Side-chain swaps in a minibinder against a DUF4399 domain

The starting design is an 88-residue helical minibinder that sits across a mostly loop-built face of its target, a DUF4399 domain-containing protein.

Target: MTPSTSRRWLAAAACVGLFAAAGAARADGVSFVEPKDGATVSSPVHVKFAVDGMTVAPAGTTTPGTGHHHLLIDSGPLPKGEVVPANDKSLHYGKGQTEADVPLPPGDHTLTAQFADGAHRSDGPDWAQTVTVHVK

Starting design: QIETMPEKYKRKAKELLKKYGISPEEAIYLLHFAGEKIGDPDLEEDPEERLKRLKENPEEAIAKLIIDLATFSEKKLEKIIKEFKKKQ

Structure prediction before any mutation:
């Protein structure tokens, strides 16, 4: 199943003569643009994140509705409010990076994209996606 | 009061910095040291960039340092501090 899309409504916003166009309906969430679930890839693995319904901002940003991506290697989504740990299988993209090349040993791995707030607290499983890759 | 694990980690990080007499400037290099060991793109940040922010907005920069250090448990952070001080 493909990643969800986000939605935007513009209806009835034109009370001063501007007219809203209906926005495309999209579902909120985090997804991998790359790699696709089940892909066979080479190391380093190119990873690209997307988020719909929140805005990417650097770690330390306190604005509600903002956050940044973390990559969890061989572990699943974290409960909401849990601090995402720092280790060689739990990486922080705290400058707002949405792409990276990740060295992985050959074999099967799971990759979890986890969105988190400026204090590195997980936004929970609704803001995460796990894919499996076969690294050559 | 019930203390969450994230708040416990932040409190313990502050206690360890005080125990080992680590200034905010020194903590920036400590965090860089820790980030390089694990290959974390956020924690590896060039210390000069964090030092610049520390001069420009100390309160915000210190809060960010504590948040980043709090990604380590007390036991792990103390081990890292000891390793860091041995290499100075």
């Amino acid at each position: 199943m493909t990643p969800s899309t986000s939605r935007r409504w513009l209806a009835a916003a034109a009370c001063v003569g501007l007219f809203a166009a209906a926005g495309a309906a999209r579902a909120d969430g985090v997804s991998f643009v790359e790699p696709k679930d089940g892909a066979t890839v080479s190391s380093p693995v190119h990873v690209k994140f997307a988020v719909d319904g929140m805005t990417v901002a650097p770690a330390g940003t306190t604005t509600p509705g903002t956050g940044h991506h973390h990559l969890l290697i061989d572990s699943g989504p974290l409960p909401k409010g849990e601090v995402v740990p720092a280790n060689d299988k739990s990486l922080h993209y705290g400058k707002g990076q949405t792409e990276a090349d990740v060295p992985l040993p050959p074999g099967d791995h799971t990759l979890t994209a986890q969105f988190a707030d400026g204090a590195h607290r997980s936004d929970g499983p609704d803001w995460a996606q796990t894919v499996t890759v076969h690294v050559k | 009061q019930i203390e969450t694990m994230p708040e416990k980690y932040k409190r313990k990080a502050k206690e360890l910095l005080k125990k080992y007499g680590i200034s905010p400037e020194e903590a920036i290099y400590l965090l860089h040291f820790a980030g390089e060991k694990i290959g974390d793109p956020d924690l590896e940040e060039d210390p000069e960039e964090r030092l610049k922010r520390l001069k420009e907005n100390p309160e915000e920069a210190i809060a960010k340092l504590i948040i980043d250090l709090a990604t380590f448990s007390e036991k792990k952070l103390e081990k890292i501090i000891k390793e860091f001080k041995k290499k100075q």

The binder's Asp40, Pro41 and Asp42 run alongside the target strand carrying Leu91 and His92, with both aspartates hydrogen-bonded to His92. Nearby, binder Ile38 rests on target Ala86 and Asn87, and binder Glu45 on Lys95. From helix 4, Asp68 hydrogen-bonds to target His120, and Thr71 makes a backbone hydrogen bond with target Ala86. Pro6, in helix 1, leans on the target's Val83 and Arg121.

All structures and binding changes here are computed predictions, not experimental observations. Each step makes its swaps on the template, the best design so far, and is judged against it.

Step 1. The predicted outcome of T4D for engagement of the target is essentially no change. Thr4, in the binder's N-terminal loop, has no steady contact, and the aspartate only grazes target Arg121. The charges are complementary, but so glancing an approach apparently earns little. The starting design remains the template.

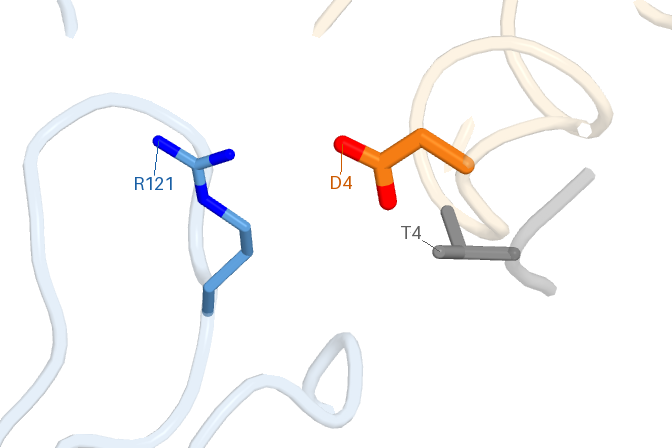
T4D beside target Arg121, with the old side chain gray, the new one orange and target residues blue. The close-ups each come from a single predicted structure, whose polar contacts are dashed; the discussion ignores those that don't recur across predictions.

Step 2. Per the model, I38L/D42N probably impairs recognition of the target. In the template, Ile38 ends up against target Ala86 and Asn87, while Asp42 pairs its backbone with His92. The variant cannot be placed reliably. Both swaps look conservative, but one moves a branch point and the other removes a charge, and either could be responsible. Neither is kept.

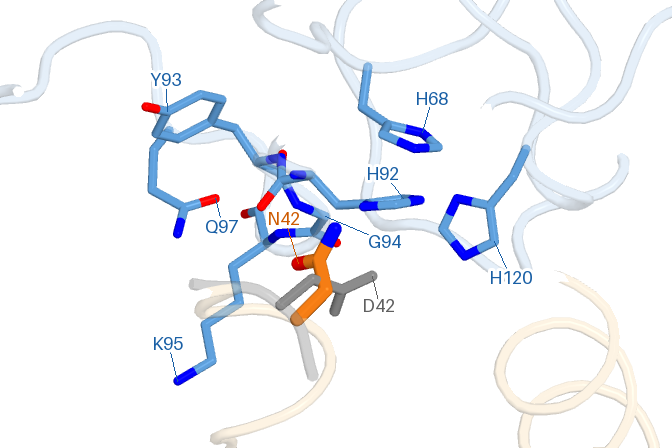
D42N laid onto the earlier pose, near target His92, Gly94 and Lys95.

Step 3. With P41F/D68M, binding is expected to decrease relative to the template. Pro41 lies against target Leu91 and Tyr93, and Asp68 hydrogen-bonds to His120. Phenylalanine gives up the proline's backbone restraint, and methionine is a poor hydrogen-bond partner. No dependable pose emerges, the effects cannot be separated, and both swaps are dropped.

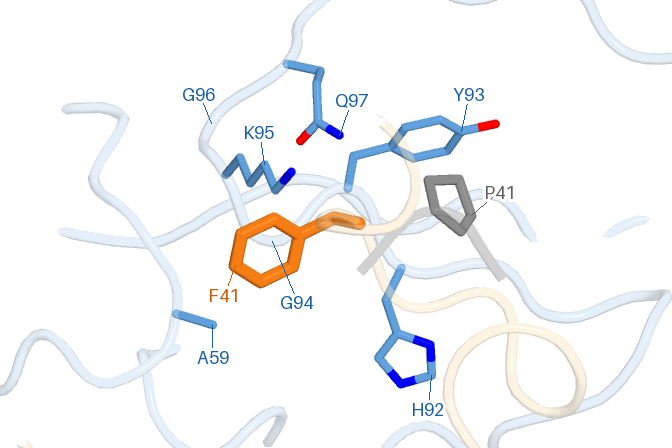
P41F laid onto the earlier pose, near target His92, Tyr93 and Gln97.

Step 4. As far as binding goes, D68I/K76R is predicted to be detrimental, and the pair is discarded. Isoleucine cannot make Asp68's side-chain hydrogen bond to target His120, while Lys76, in helix 5, only brushes Ala86. The variant's placement is uncertain. Loss of the His120 bond is a plausible thread shared with step 3, though neither step isolates it.

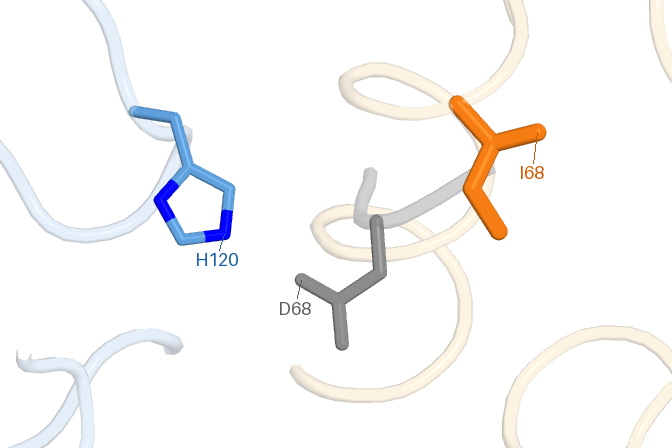
D68I laid onto the earlier pose, beside target His120.

Step 5. M5Q gives a better binder in the prediction. Met5, in helix 1, has no steady hold on the target, whereas glutamine lies against Glu82 and Val83 and hydrogen-bonds to the Val83 backbone. An amide of similar length seems able to use a polar group that methionine leaves unengaged. Elsewhere, Pro41 gains contact with target His92, and Thr71 settles against Ala86. This becomes the template.

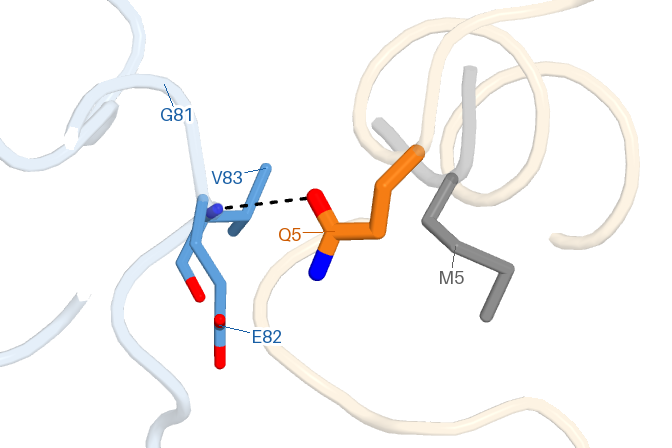
M5Q beside target Gly81, Glu82 and Val83.

Step 6. For engagement of the target, the computed outcome of Q5K is a loss. Lysine forms a salt bridge with target Glu82 but gives up the glutamine's packing and its hydrogen bond to Val83, and Pro41 loses its His92 contact. An exposed ion pair is probably poor payment for a snug bond to the backbone. Gln5 stays.

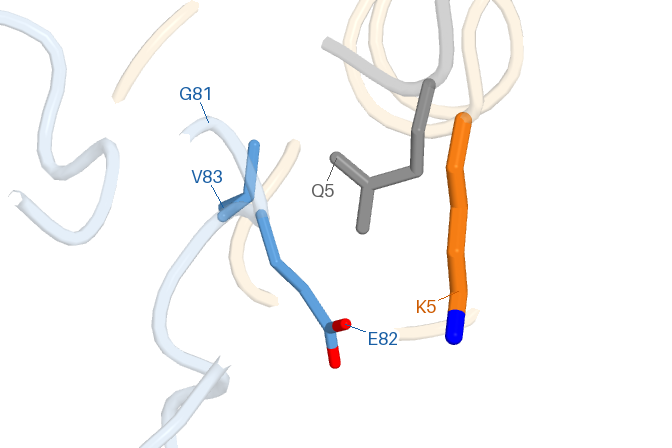
Q5K beside target Glu82 and Val83.

Step 7. The model suggests that D40I weakens recognition. Asp40 rests on target Leu91 and His92 and hydrogen-bonds to both the backbone and the side chain of His92. Isoleucine offers no polar side-chain atoms, and the variant finds no trustworthy pose. Despite the neighbouring leucine, this site appears to need hydrogen bonding more than hydrophobic bulk, and Asp40 is retained.

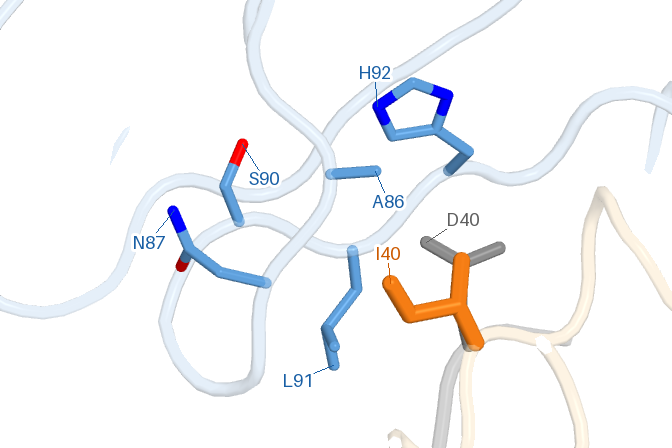
D40I beside target Ser90, Leu91 and His92.

Step 8. With Q5M/L43Q, binding is expected to fall far below the template's. The first swap removes Gln5's hold on target Glu82 and Val83, and the second makes polar a loop leucine that only skims Ala86. No reliable complex is found. Since the starting design docks with Met5, Leu43 may matter more than its light contact suggests, perhaps by supporting the loop. Both swaps are dropped.

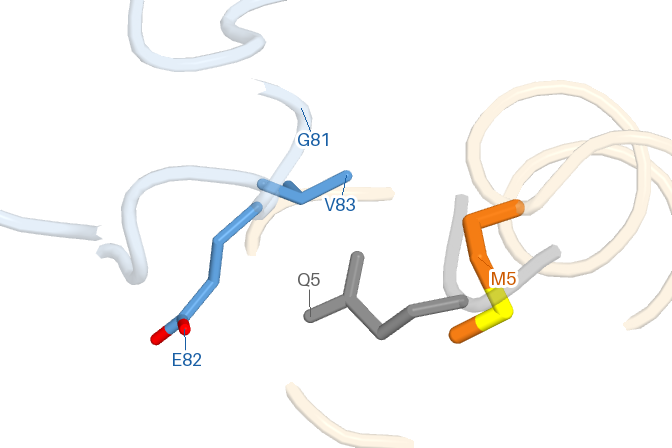
Q5M beside target Glu82 and Val83.

Step 9. For binding, I38M is predicted to be unfavorable. In the template, Ile38 of helix 2 spans target Ala86, Asn87 and Asp88. Methionine reaches only Asn87, and the contact between Pro41 and target His92 goes too. A compact, beta-branched side chain probably fits this loop better than a flexible one, so Ile38 stays.

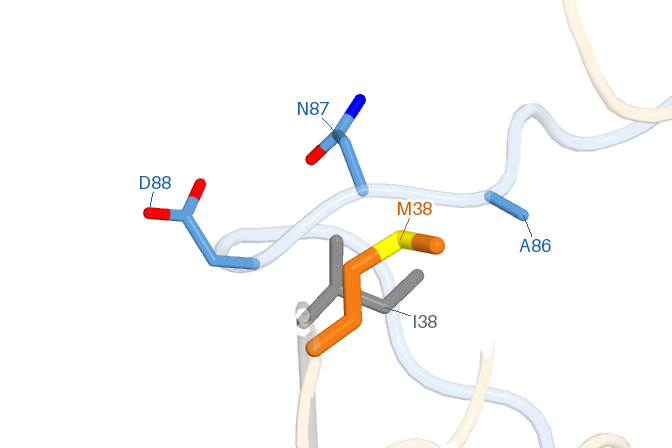
I38M beside target Ala86, Asn87 and Asp88.

Step 10. G39F makes a much worse binder by the model's reckoning, and is not kept. Gly39 only just reaches target Leu91, and with phenylalanine the pose becomes uncertain. The lost contact is too slight to explain this. The ring may lack room, or the turn into Asp40 may need backbone angles that suit glycine.

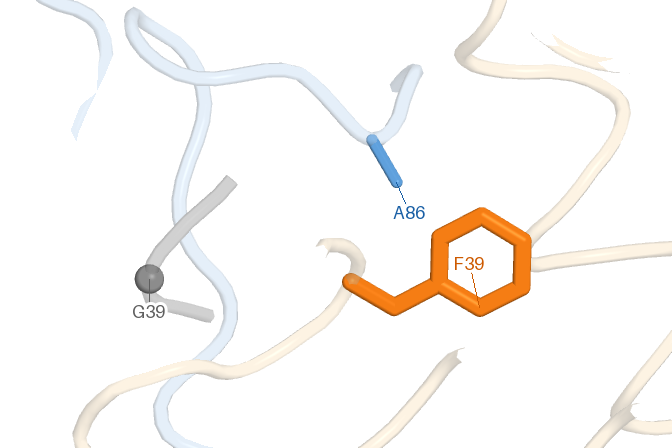
G39F laid onto the earlier pose, near target Ala86.

Step 11. The modelled outcome of P41S is a loss of engagement. Proline sits against target His92 and Tyr93, while serine merely grazes Gln97. Asp42 also loses its backbone hydrogen bond with His92, and Thr71 its packing against Ala86. The proline ring thus seems both to supply contact surface and to hold the loop in register. It stays.

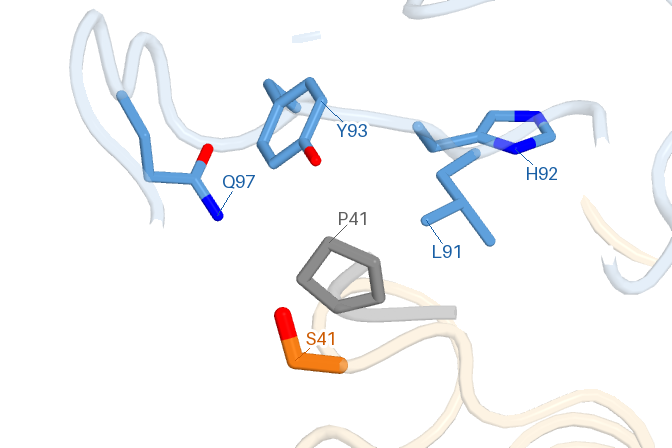
P41S among target Leu91, His92, Tyr93 and Gln97.

Step 12. Per the model, D42Q probably impairs recognition. Glutamine keeps the aspartate's backbone hydrogen bond to target His92 and its contacts with His92 and Gly94, and only Pro41's contact with His92 disappears. The contacts explain little here, although removing a negative charge near target Lys95 could contribute. The template keeps Asp42.

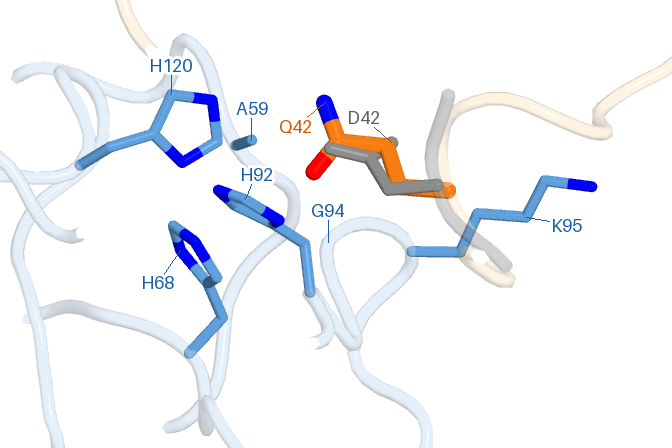
D42Q near target His92, Gly94 and Lys95.

Step 13. With D40R, binding is expected to drop sharply. A long, positive side chain replaces the short carboxylate bonded to target His92, and the variant cannot be docked with any confidence. Taken with step 7, this suggests that polarity alone is not enough and that the site wants a compact hydrogen-bond acceptor. Asp40 remains.

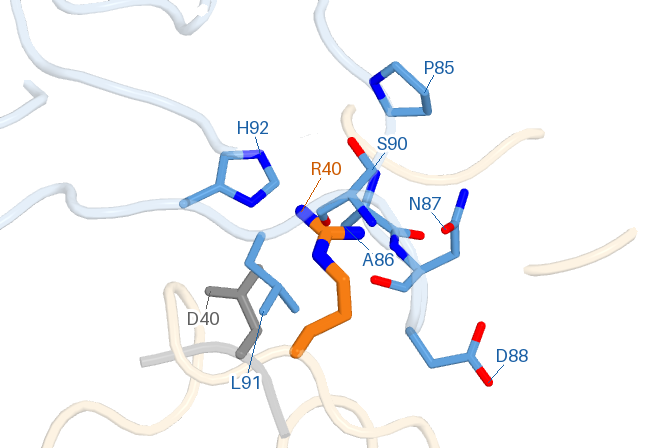
D40R laid onto the earlier pose, near target Asn87, Ser90, Leu91 and His92.

Step 14. As far as binding goes, E45P is predicted to be highly detrimental. Glu45 lies against target Lys95, and the proline variant has no well-defined placement. Proline removes both a complementary charge and a backbone NH, and it restricts the chain, so a distorted loop is as plausible a cause as the lost contact. The swap is rejected.

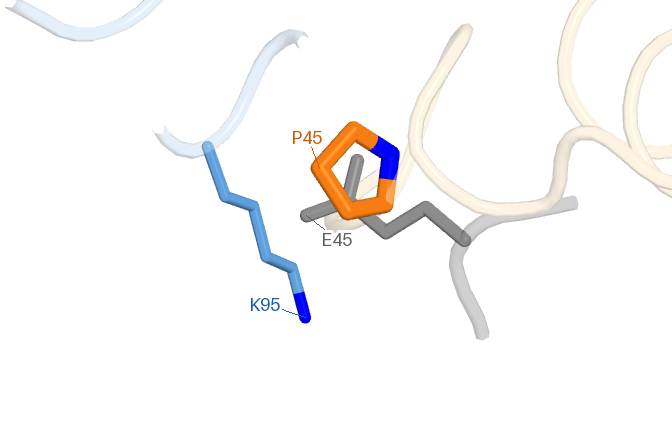
E45P beside target Lys95.

Step 15. Y9L yields a better predicted binder. Tyr9, in helix 1, makes no lasting contact, but leucine nestles against target Val83, which binder Gln5 and Pro6 already touch. The smaller aliphatic side chain presumably fits this hydrophobic spot where the tyrosine ring does not. Leu9 joins Gln5 in the template.

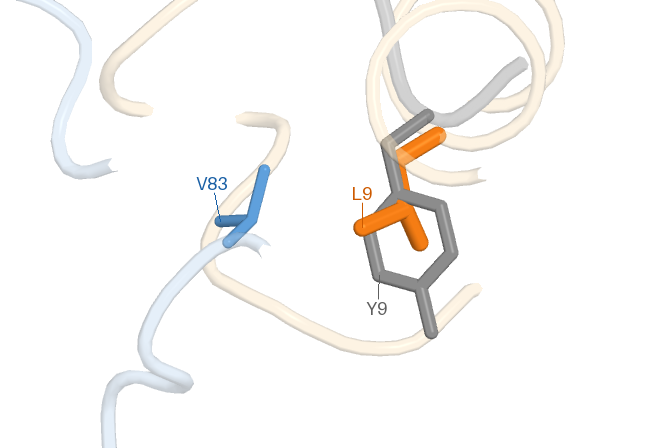
Y9L beside target Val83.

Step 16. The computed outcome of T4D/P6A for engagement is an improvement. Where Thr4 had no steady contact, Asp4 forms a salt bridge with target Arg121. Ala6 keeps the proline's contact with Arg121 but not with Val83. Binder Glu7 also bridges to Arg121, Glu45 bridges to Lys95, and Pro41 reaches Leu91, while Asp40 and Thr71 lose contact with target Leu91 and Val83, respectively. Alanine may let the start of helix 1 present its acids better. However, T4D alone was neutral on an earlier template and P6A is untested alone, so the credit belongs to the pair. Both are carried forward.

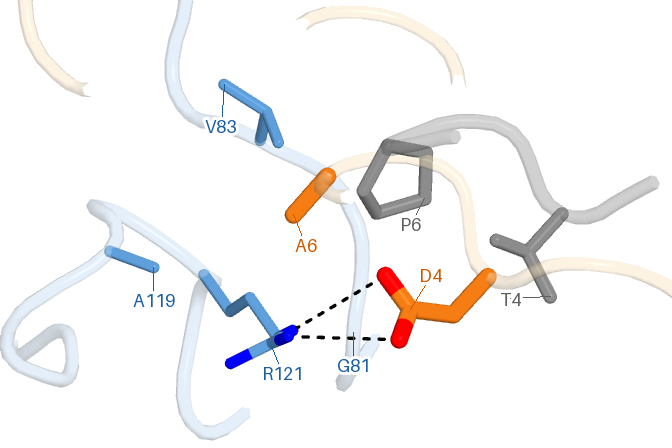
T4D/P6A near target Val83, Ala119 and Arg121.

Step 17. According to the model, E7R/F72H severely impairs recognition. Arginine puts a positive charge where Glu7 bridges to target Arg121, and histidine makes more polar the ring that rests on target Ala86. No credible pose results. Repulsion is an obvious suspect, but the histidine may share the blame, and neither swap is kept.

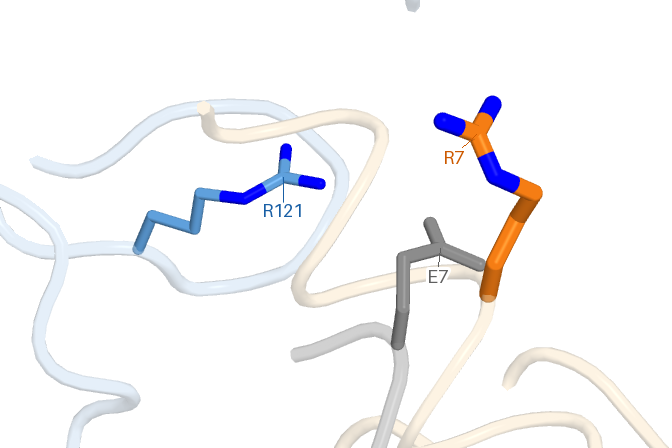
E7R laid onto the earlier pose, beside target Arg121.

Step 18. With E7Q/E45K, binding is expected to decrease steeply. Glutamine cancels the charge paired with target Arg121, and lysine reverses the one paired with target Lys95. The variant's position is unresolved. The result fits a preference for acids opposite these basic residues, without showing which matters more. Both glutamates stay.

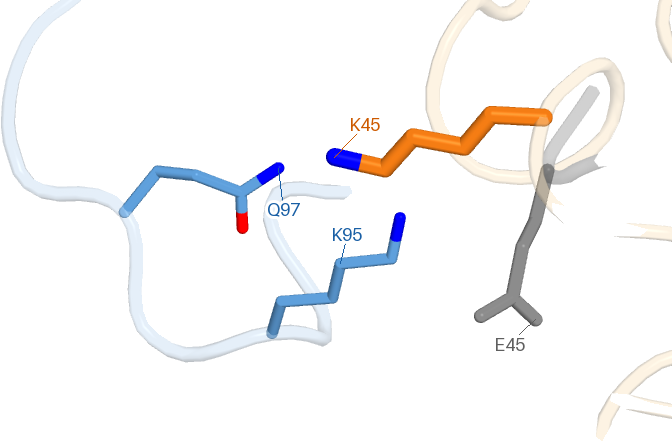
E45K laid onto the earlier pose, near target Lys95 and Gln97.

Step 19. For binding the target, T71L is predicted to be beneficial. Leucine keeps the threonine's backbone hydrogen bond to target Ala86 and its contacts with Ala86 and His120, but not with His92. The binder's central loop adjusts: Leu43 meets His92, and Asp42 trades its backbone pairing with His92 for another hydrogen bond to that residue and a salt bridge to Lys95. Leucine may fill the space better and suit helix 4, though the gain could also come from the loop. The swap is kept.

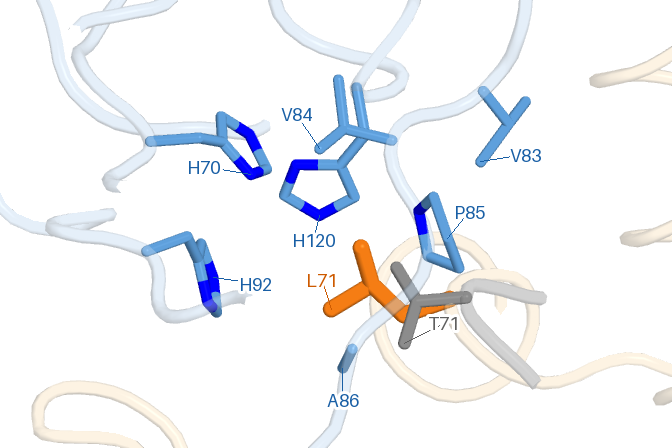
T71L among target Val83, Ala86, His92 and His120.

The best design overall carries T4D/M5Q/P6A/Y9L/T71L. It is predicted to bind far better than the starting design, and its interface is modelled with confidence.

Final design: QIEDQAEKLKRKAKELLKKYGISPEEAIYLLHFAGEKIGDPDLEEDPEERLKRLKENPEEAIAKLIIDLALFSEKKLEKIIKEFKKKQ

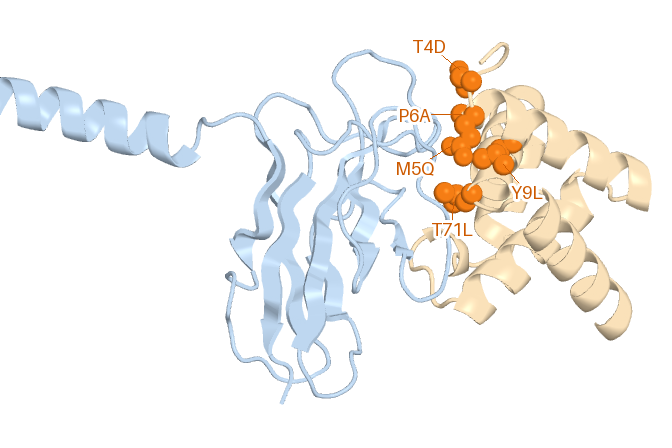
The final complex, with the target pale blue, the binder pale orange and side chains that differ from the start as orange spheres.

Around the target's His92, the predictions favor leaving the binder's central loop as it is: beta-branched Ile38 against target Ala86 to Asp88, glycine at 39, a short hydrogen-bonding acid at 40, proline at 41 against target Leu91 and Tyr93, and acids at 42 and 45 facing target Lys95. At the binder's N-terminal end, they favor an amide at 5 for the target's Val83 backbone, leucine at 9 against Val83, and acids at 4 and 7 for target Arg121, together with alanine at 6. In helix 4, they favor leucine at 71 between target Ala86 and His120. Binder Asp68, Leu43 and Phe72 also look worth keeping, though they were only changed in pairs.

The predictions argue against bulk at 39, a hydrophobic or long basic side chain at 40, proline at 45, and positive charges opposite the target's Arg121 and Lys95, the last on evidence from paired swaps only. They also warn against trading the backbone hydrogen bond at binder position 5 for a salt bridge.